The patch this binder covered was made mostly of loops, rich in leucine, with a few polar side chains among them and a bit of helix at one edge. It belonged to a blue copper protein-like target from the plant order Solanales. Every structure and binding effect described here was computed, not measured.

The target sequence: MASSSTTKFLCLFLILGLASPSLATEHVVGDLLGWNLLVDFNAWASARVFKVGDTLRFNYLPLVHNVVRLPNEASLLNCITDTKLFIDGSGSTSFALNQIGDFYFCSSLFTDCLLNLKMKVSVVA

The starting design, a 78-residue minibinder: DDDDDDDAFEKYTAAEIEAMIKILEAEMKMARKLFRKIYKKAPKDNRHQVLEHQRAYEKRMRGPLKILKKMLKKKKKQ

The binder met the target with three helices. Helix 1 lay by the target's P62 and L63. Helix 2 ran from L61, past N36, L37 and L38, to L114 and L115, while helix 3 faced V64 and the loop around F110. Each step tested an edit on the current lead, the best design up to that point.

The first step was M30K, and the binder's predicted grip on the target loosened. In helix 2, the methionine had rested against the target's L38. Lysine kept that contact and added a hydrogen bond to the backbone of L37, but the binder's A8 lost touch with the target's L63. The new bond may not have repaid the cost of bringing a charge beside leucines.

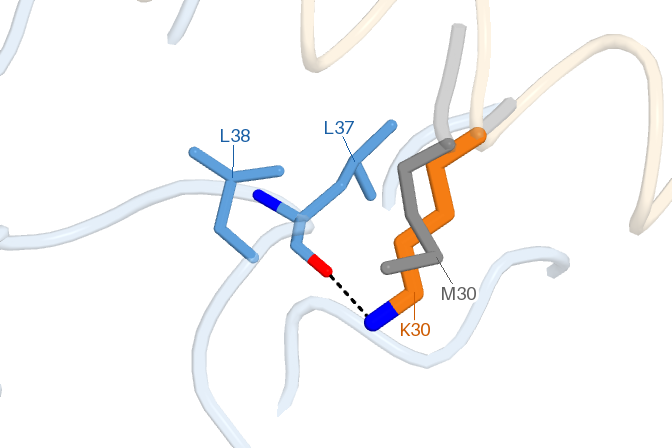
M30K beside the target's L37 and L38, with the old side chain in gray, the new one in orange and target residues in blue. In every panel, a dashed line is a polar contact in that particular model; the discussion ignores those that don't recur across predictions.

As for E27V, the binder ended up binding far worse in the prediction. This helix 2 glutamate had nestled against the target's N36, L37, L38 and H65, hydrogen bonding to H65 and the L37 backbone. Valine still touched N36, L37 and L38, but its side chain could neither form those bonds nor reach the histidine, which probably explains the loss. A salt bridge from the binder's R60 to the target's D112 also disappeared, as did the A8 contact.

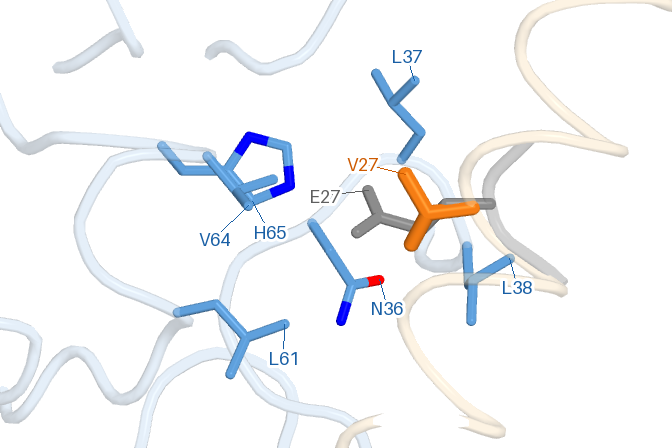
E27V with the target's N36, L37, L38, L61, V64 and H65.

The M61F variant was predicted to be much less able to bind. Both side chains at this helix 3 position touched the target's V64. With phenylalanine, the binder's Y57 gained contacts with the target's D112 and L115, but D5, A8 and F9 in helix 1 all came away from the target's P62 and L63. The rigid ring may have shifted the binder where a flexible methionine had adapted.

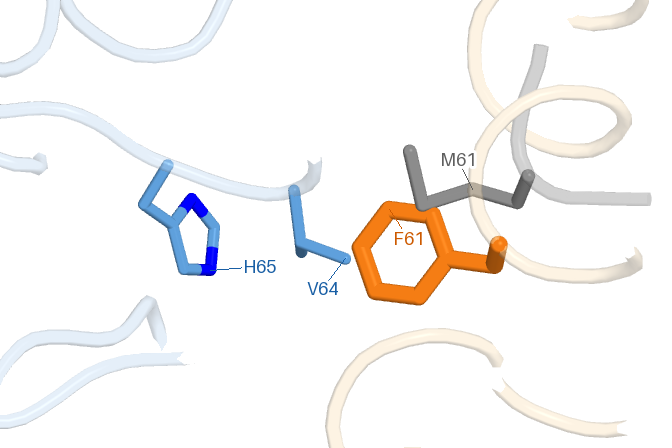
M61F next to the target's V64 and H65.

Next came E27W, which sharply worsened predicted binding. The variant could not be placed on the target with any confidence, so its contacts are unknown. Plausibly, the large ring did not fit where glutamate had sat, and it could not have replaced the carboxylate as a hydrogen bond acceptor.

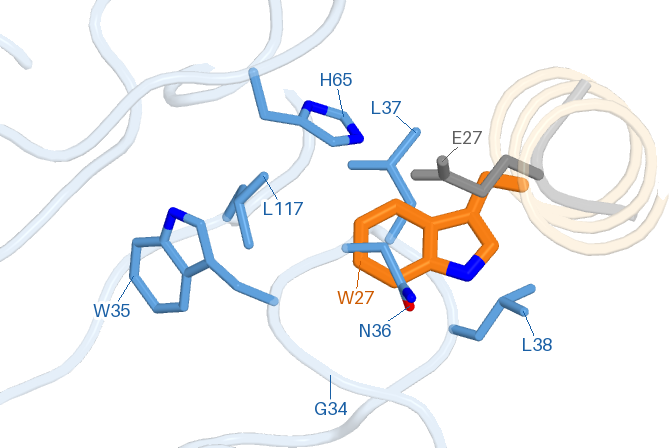
E27W laid onto the earlier design's pose, near the target's W35, N36, L37, L38 and H65.

With I38W, the modelled grip neither tightened nor loosened appreciably. Farther along helix 2, isoleucine had leaned on the target's L114, and tryptophan did the same, so the site seemed to tolerate bulk without rewarding it. The binder's A8 again left the target's L63, suggesting that this contact alone mattered little. The starting design remained the current lead.

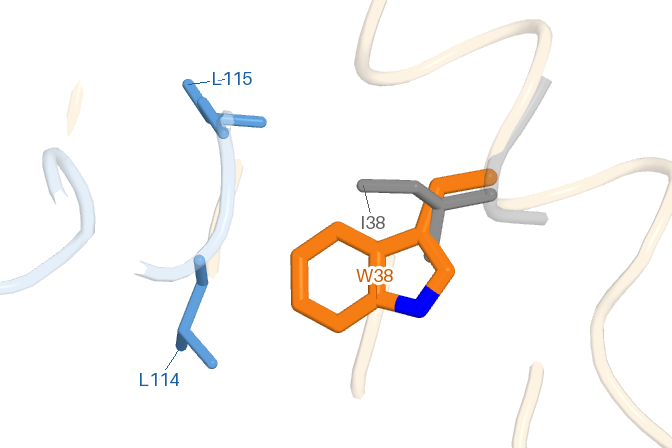
I38W beside the target's L114 and L115.

As for F9Y, the binder was predicted to bind better. In helix 1, phenylalanine had lain against the target's P62. Tyrosine kept that contact, touched L61 and hydrogen bonded to the P62 backbone. Nearby, the binder's K11 bonded to the backbone of the target's S90 and its Y12 settled against P62, although M30 left the target's L38.

Tyrosine differs from phenylalanine only by a hydroxyl, which likely let the ring keep its nonpolar contact while satisfying a backbone group on the loop. F9Y was carried forward into the current lead.

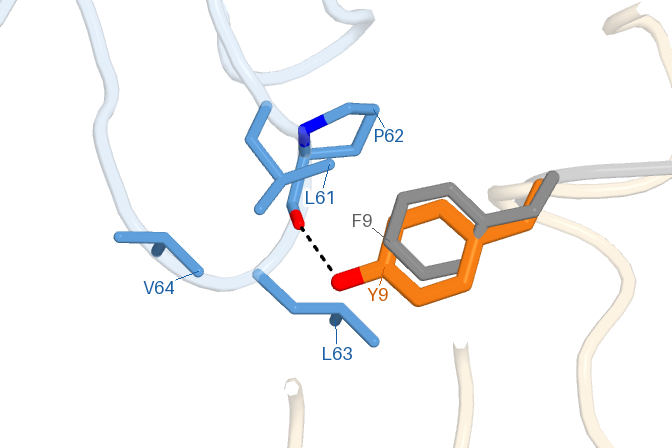
F9Y with the target's L61, P62, L63 and V64.

The Y57K variant was expected to be less able to bind. This helix 3 tyrosine had only grazed the target's L37 and T111. Lysine looked busier, with a salt bridge to D112, a hydrogen bond to the V64 backbone and contact with F110, which the binder's H53 now reached too. However, the binder's A8, K11 and Y12 all lost their partners. Gains along helix 3 apparently did not cover the losses around helix 1.

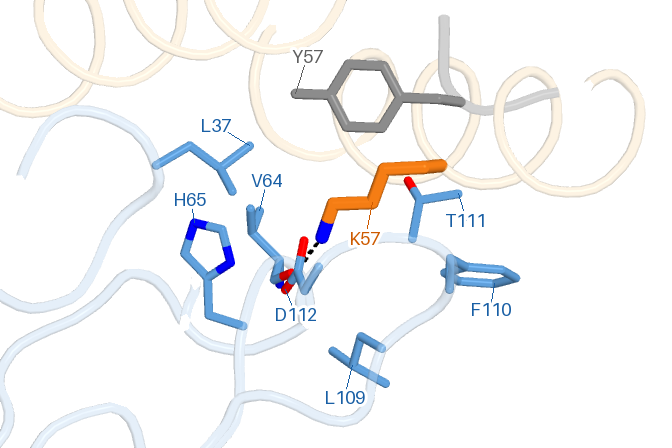
Y57K among the target's L37, V64, F110, T111 and D112.

The following step, A8M, also worsened computed binding. The small helix 1 alanine had touched the target's L63, whereas methionine lay against P62. The binder's Y12 lost its own place on P62, and K11 lost its bond to the target's S90. The longer side chain may have crowded a spot that was already well used.

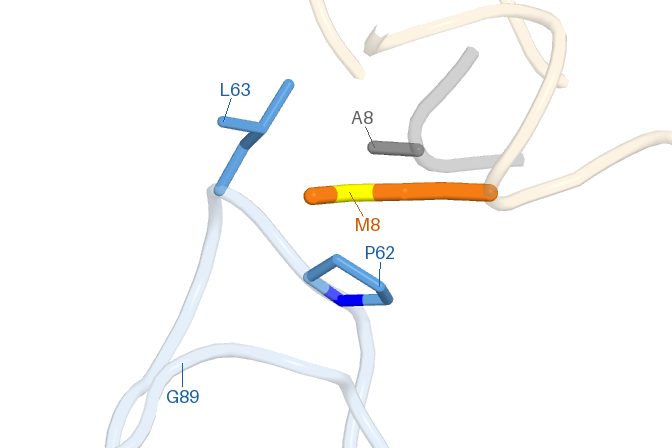
A8M near the target's P62, L63 and G89.

With Y9R, the predicted grip loosened dramatically. Tyrosine had covered the target's L61 and P62 and bonded to the P62 backbone, while arginine found no lasting contact at all. The contacts of the binder's A8, K11 and Y12 went with it. Arginine can donate hydrogen bonds too, but a flexible, charged chain was evidently a poor substitute for an aromatic ring on this nonpolar loop.

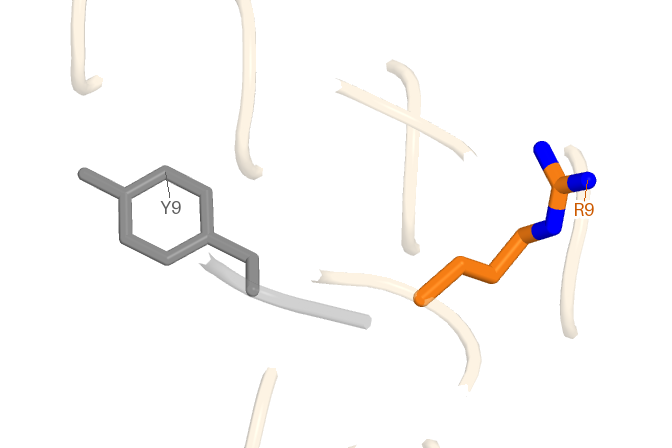
Y9R, with the old binder laid onto the new pose and no target residue close enough to be drawn.

As for I23K, the binder ended up with weaker predicted binding. The helix 2 isoleucine had just brushed the target's L33, N36 and L38. Lysine made a hydrogen bond to the L33 backbone, but the binder's K11 and Y12 again let go of the target. An exposed bond competes with water, so this one may have been worth less than what it displaced.

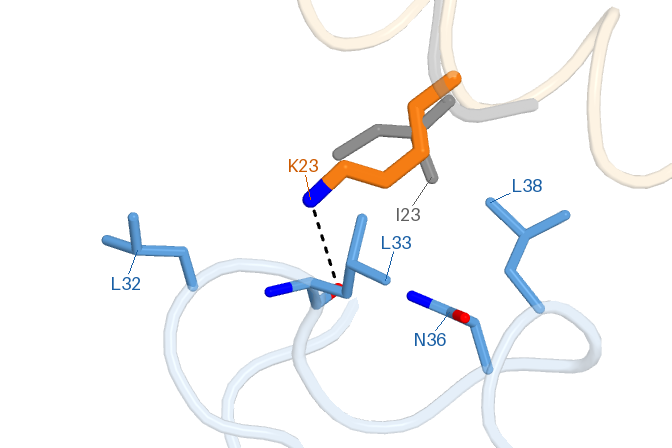
I23K with the target's L32, L33, N36 and L38.

The M30F variant was likewise predicted to bind less well. In the current lead, the methionine rested on the target's L37. Phenylalanine touched both L37 and L38, and nothing was lost elsewhere. The contacts do not explain this result.

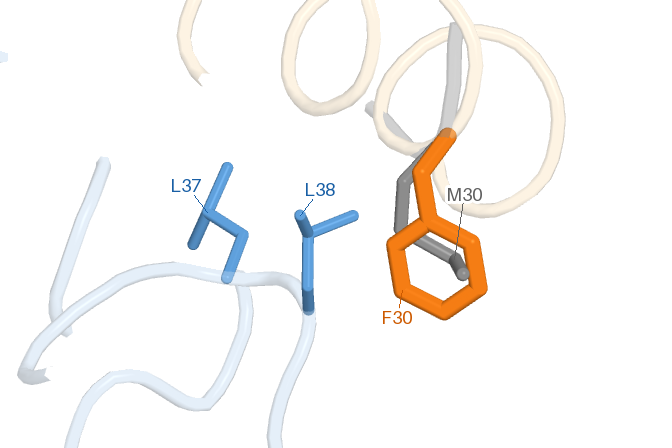
M30F against the target's L37 and L38.

Then came L24V, which lowered predicted affinity. Leucine in helix 2 had sat against the target's L61, which the shorter valine could hardly reach. The binder's E27 also lost its close packing with the target's H65. Leucine's length probably mattered both for covering L61 and for keeping this part of the helix seated.

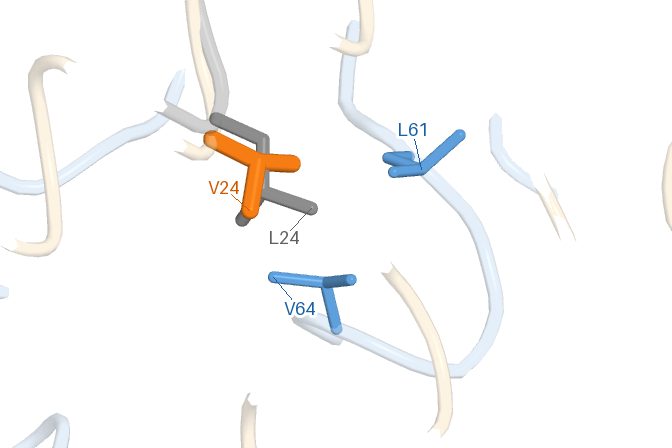
L24V near the target's L61 and V64.

With P64V, the modelled grip tightened. This helix 3 position faced a target residue that happens to share its number, V64, and proline and valine both touched it. No contacts changed, so they offer no explanation. One possibility is a steadier helix, since valine restores the backbone NH that proline lacks. P64V joined F9Y in the current lead.

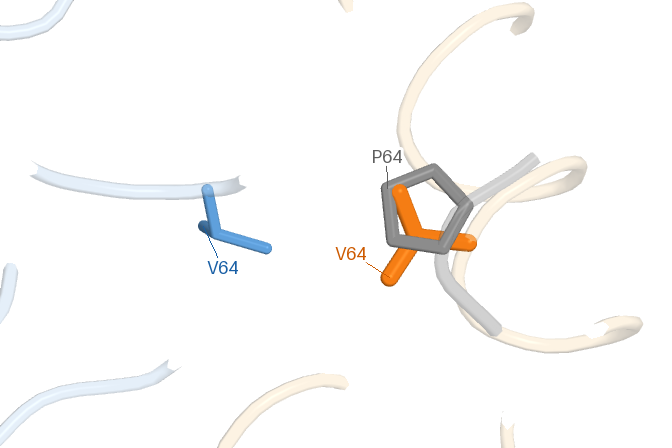
The binder's P64V edit beside the target's V64.

As for M30K, tried again on this new background, the binder was predicted to bind about as well as before. Methionine had touched the target's L37, and lysine once more bonded to the L37 backbone and lay against L38. This time no contact was lost elsewhere. The edit's effect seemed to depend on the surrounding design, but the bond brought no advantage on either occasion, and methionine stayed.

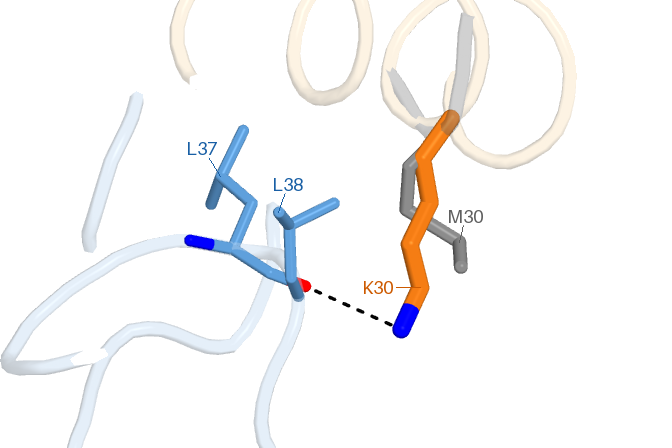
M30K on the updated lead, with the target's L37 and L38.

The A26W variant was expected to leave the binder less able to bind. Alanine in helix 2 already touched the target's L38, and tryptophan found no additional partner. The contacts give no clear cause, though a spot that close to the target may simply suit a small side chain.

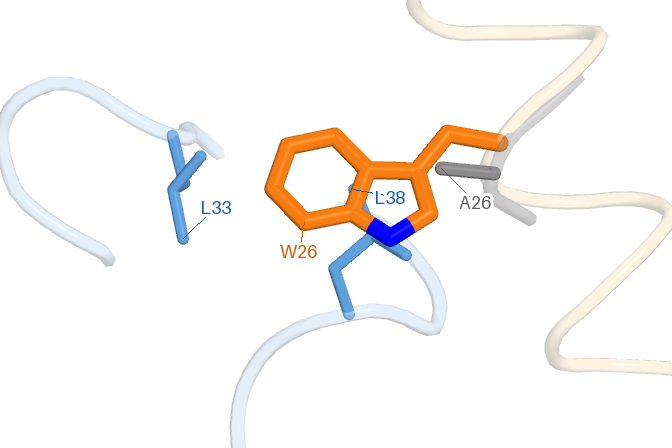
A26W beside the target's L33 and L38.

The step to I23L left predicted binding essentially alone. Isoleucine had skimmed the target's L33, N36, L38 and L61. Leucine made firmer contact with L61, and the binder's M30 regained the target's L38. Unlike lysine, it kept the position's size and nonpolar character, which may be why it was tolerated. It was not carried forward.

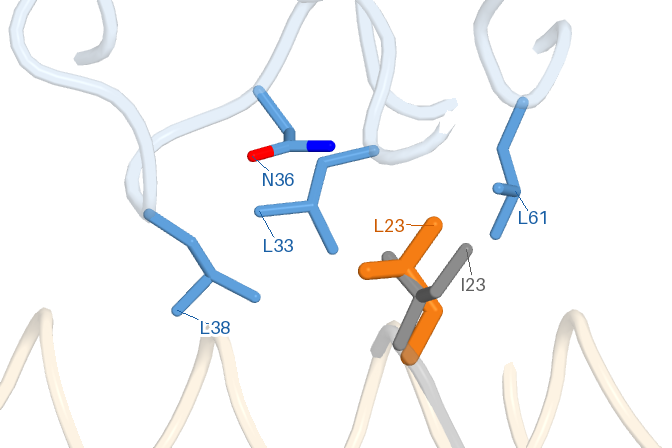
I23L with the target's L33, N36, L38 and L61.

With E27A, the computed grip loosened greatly. Alanine kept only the contact with the target's L38, giving up N36 and the hydrogen bonds to H65 and the L37 backbone. The binder's I38 also came off the target's L114. Small, branched and bulky replacements had now all fared badly, pointing to glutamate's polar chemistry and reach as the likely requirement.

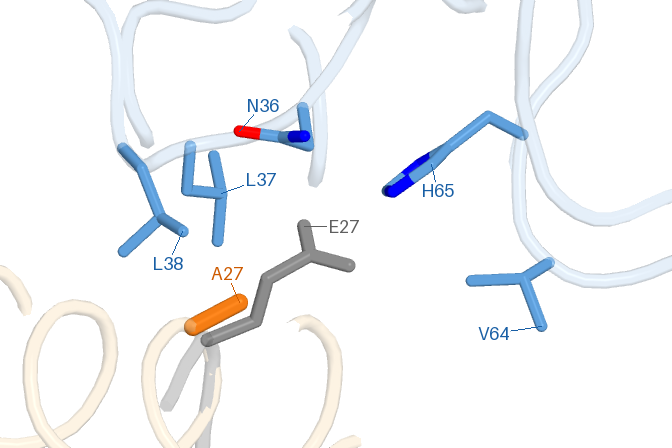
E27A among the target's N36, L37, L38, V64 and H65.

The best design overall was F9Y+P64V. It was predicted to bind far better than the starting design, and its interface was modelled with confidence.

Its sequence: DDDDDDDAYEKYTAAEIEAMIKILEAEMKMARKLFRKIYKKAPKDNRHQVLEHQRAYEKRMRGVLKILKKMLKKKKKQ

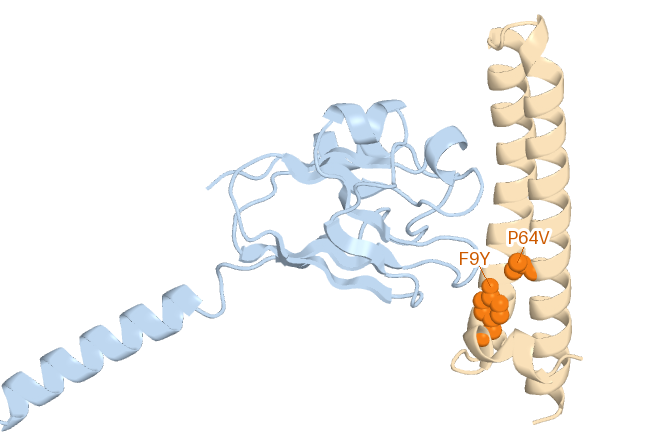
The final complex, with the target in pale blue, the binder in pale orange and the side chains changed by F9Y+P64V as orange spheres.

So what did this target want? The predictions favored a mostly nonpolar binder face with well-placed polar anchors. The binder's E27, bonded to the target's H65 and L37 backbone, tolerated none of the replacements tried. Position 9 did best with tyrosine, which lay on the target's P62 and bonded to its backbone, with the binder's K11 and Y12 adding support nearby.

Around those anchors, the predictions favored leucine at binder position 24, against the target's L61, and flexible methionine at 61 with valine rather than proline at 64, both against the target's V64. The binder's L34, F35 and I38 covered the edge near the target's L114 and L115, though only position 38 was tested, and it accepted tryptophan without gain. Position 23 did equally well with isoleucine or leucine, and nothing tried at 30 beat methionine.

The predictions argued against extra bulk at binder positions 8 and 26, phenylalanine at 30 or 61, arginine at 9, and lysine at 23 or 57. The lysine edits each added a hydrogen bond, yet none improved predicted binding. A new contact was best judged alongside whatever the rest of the interface gave up, especially around the target's P62.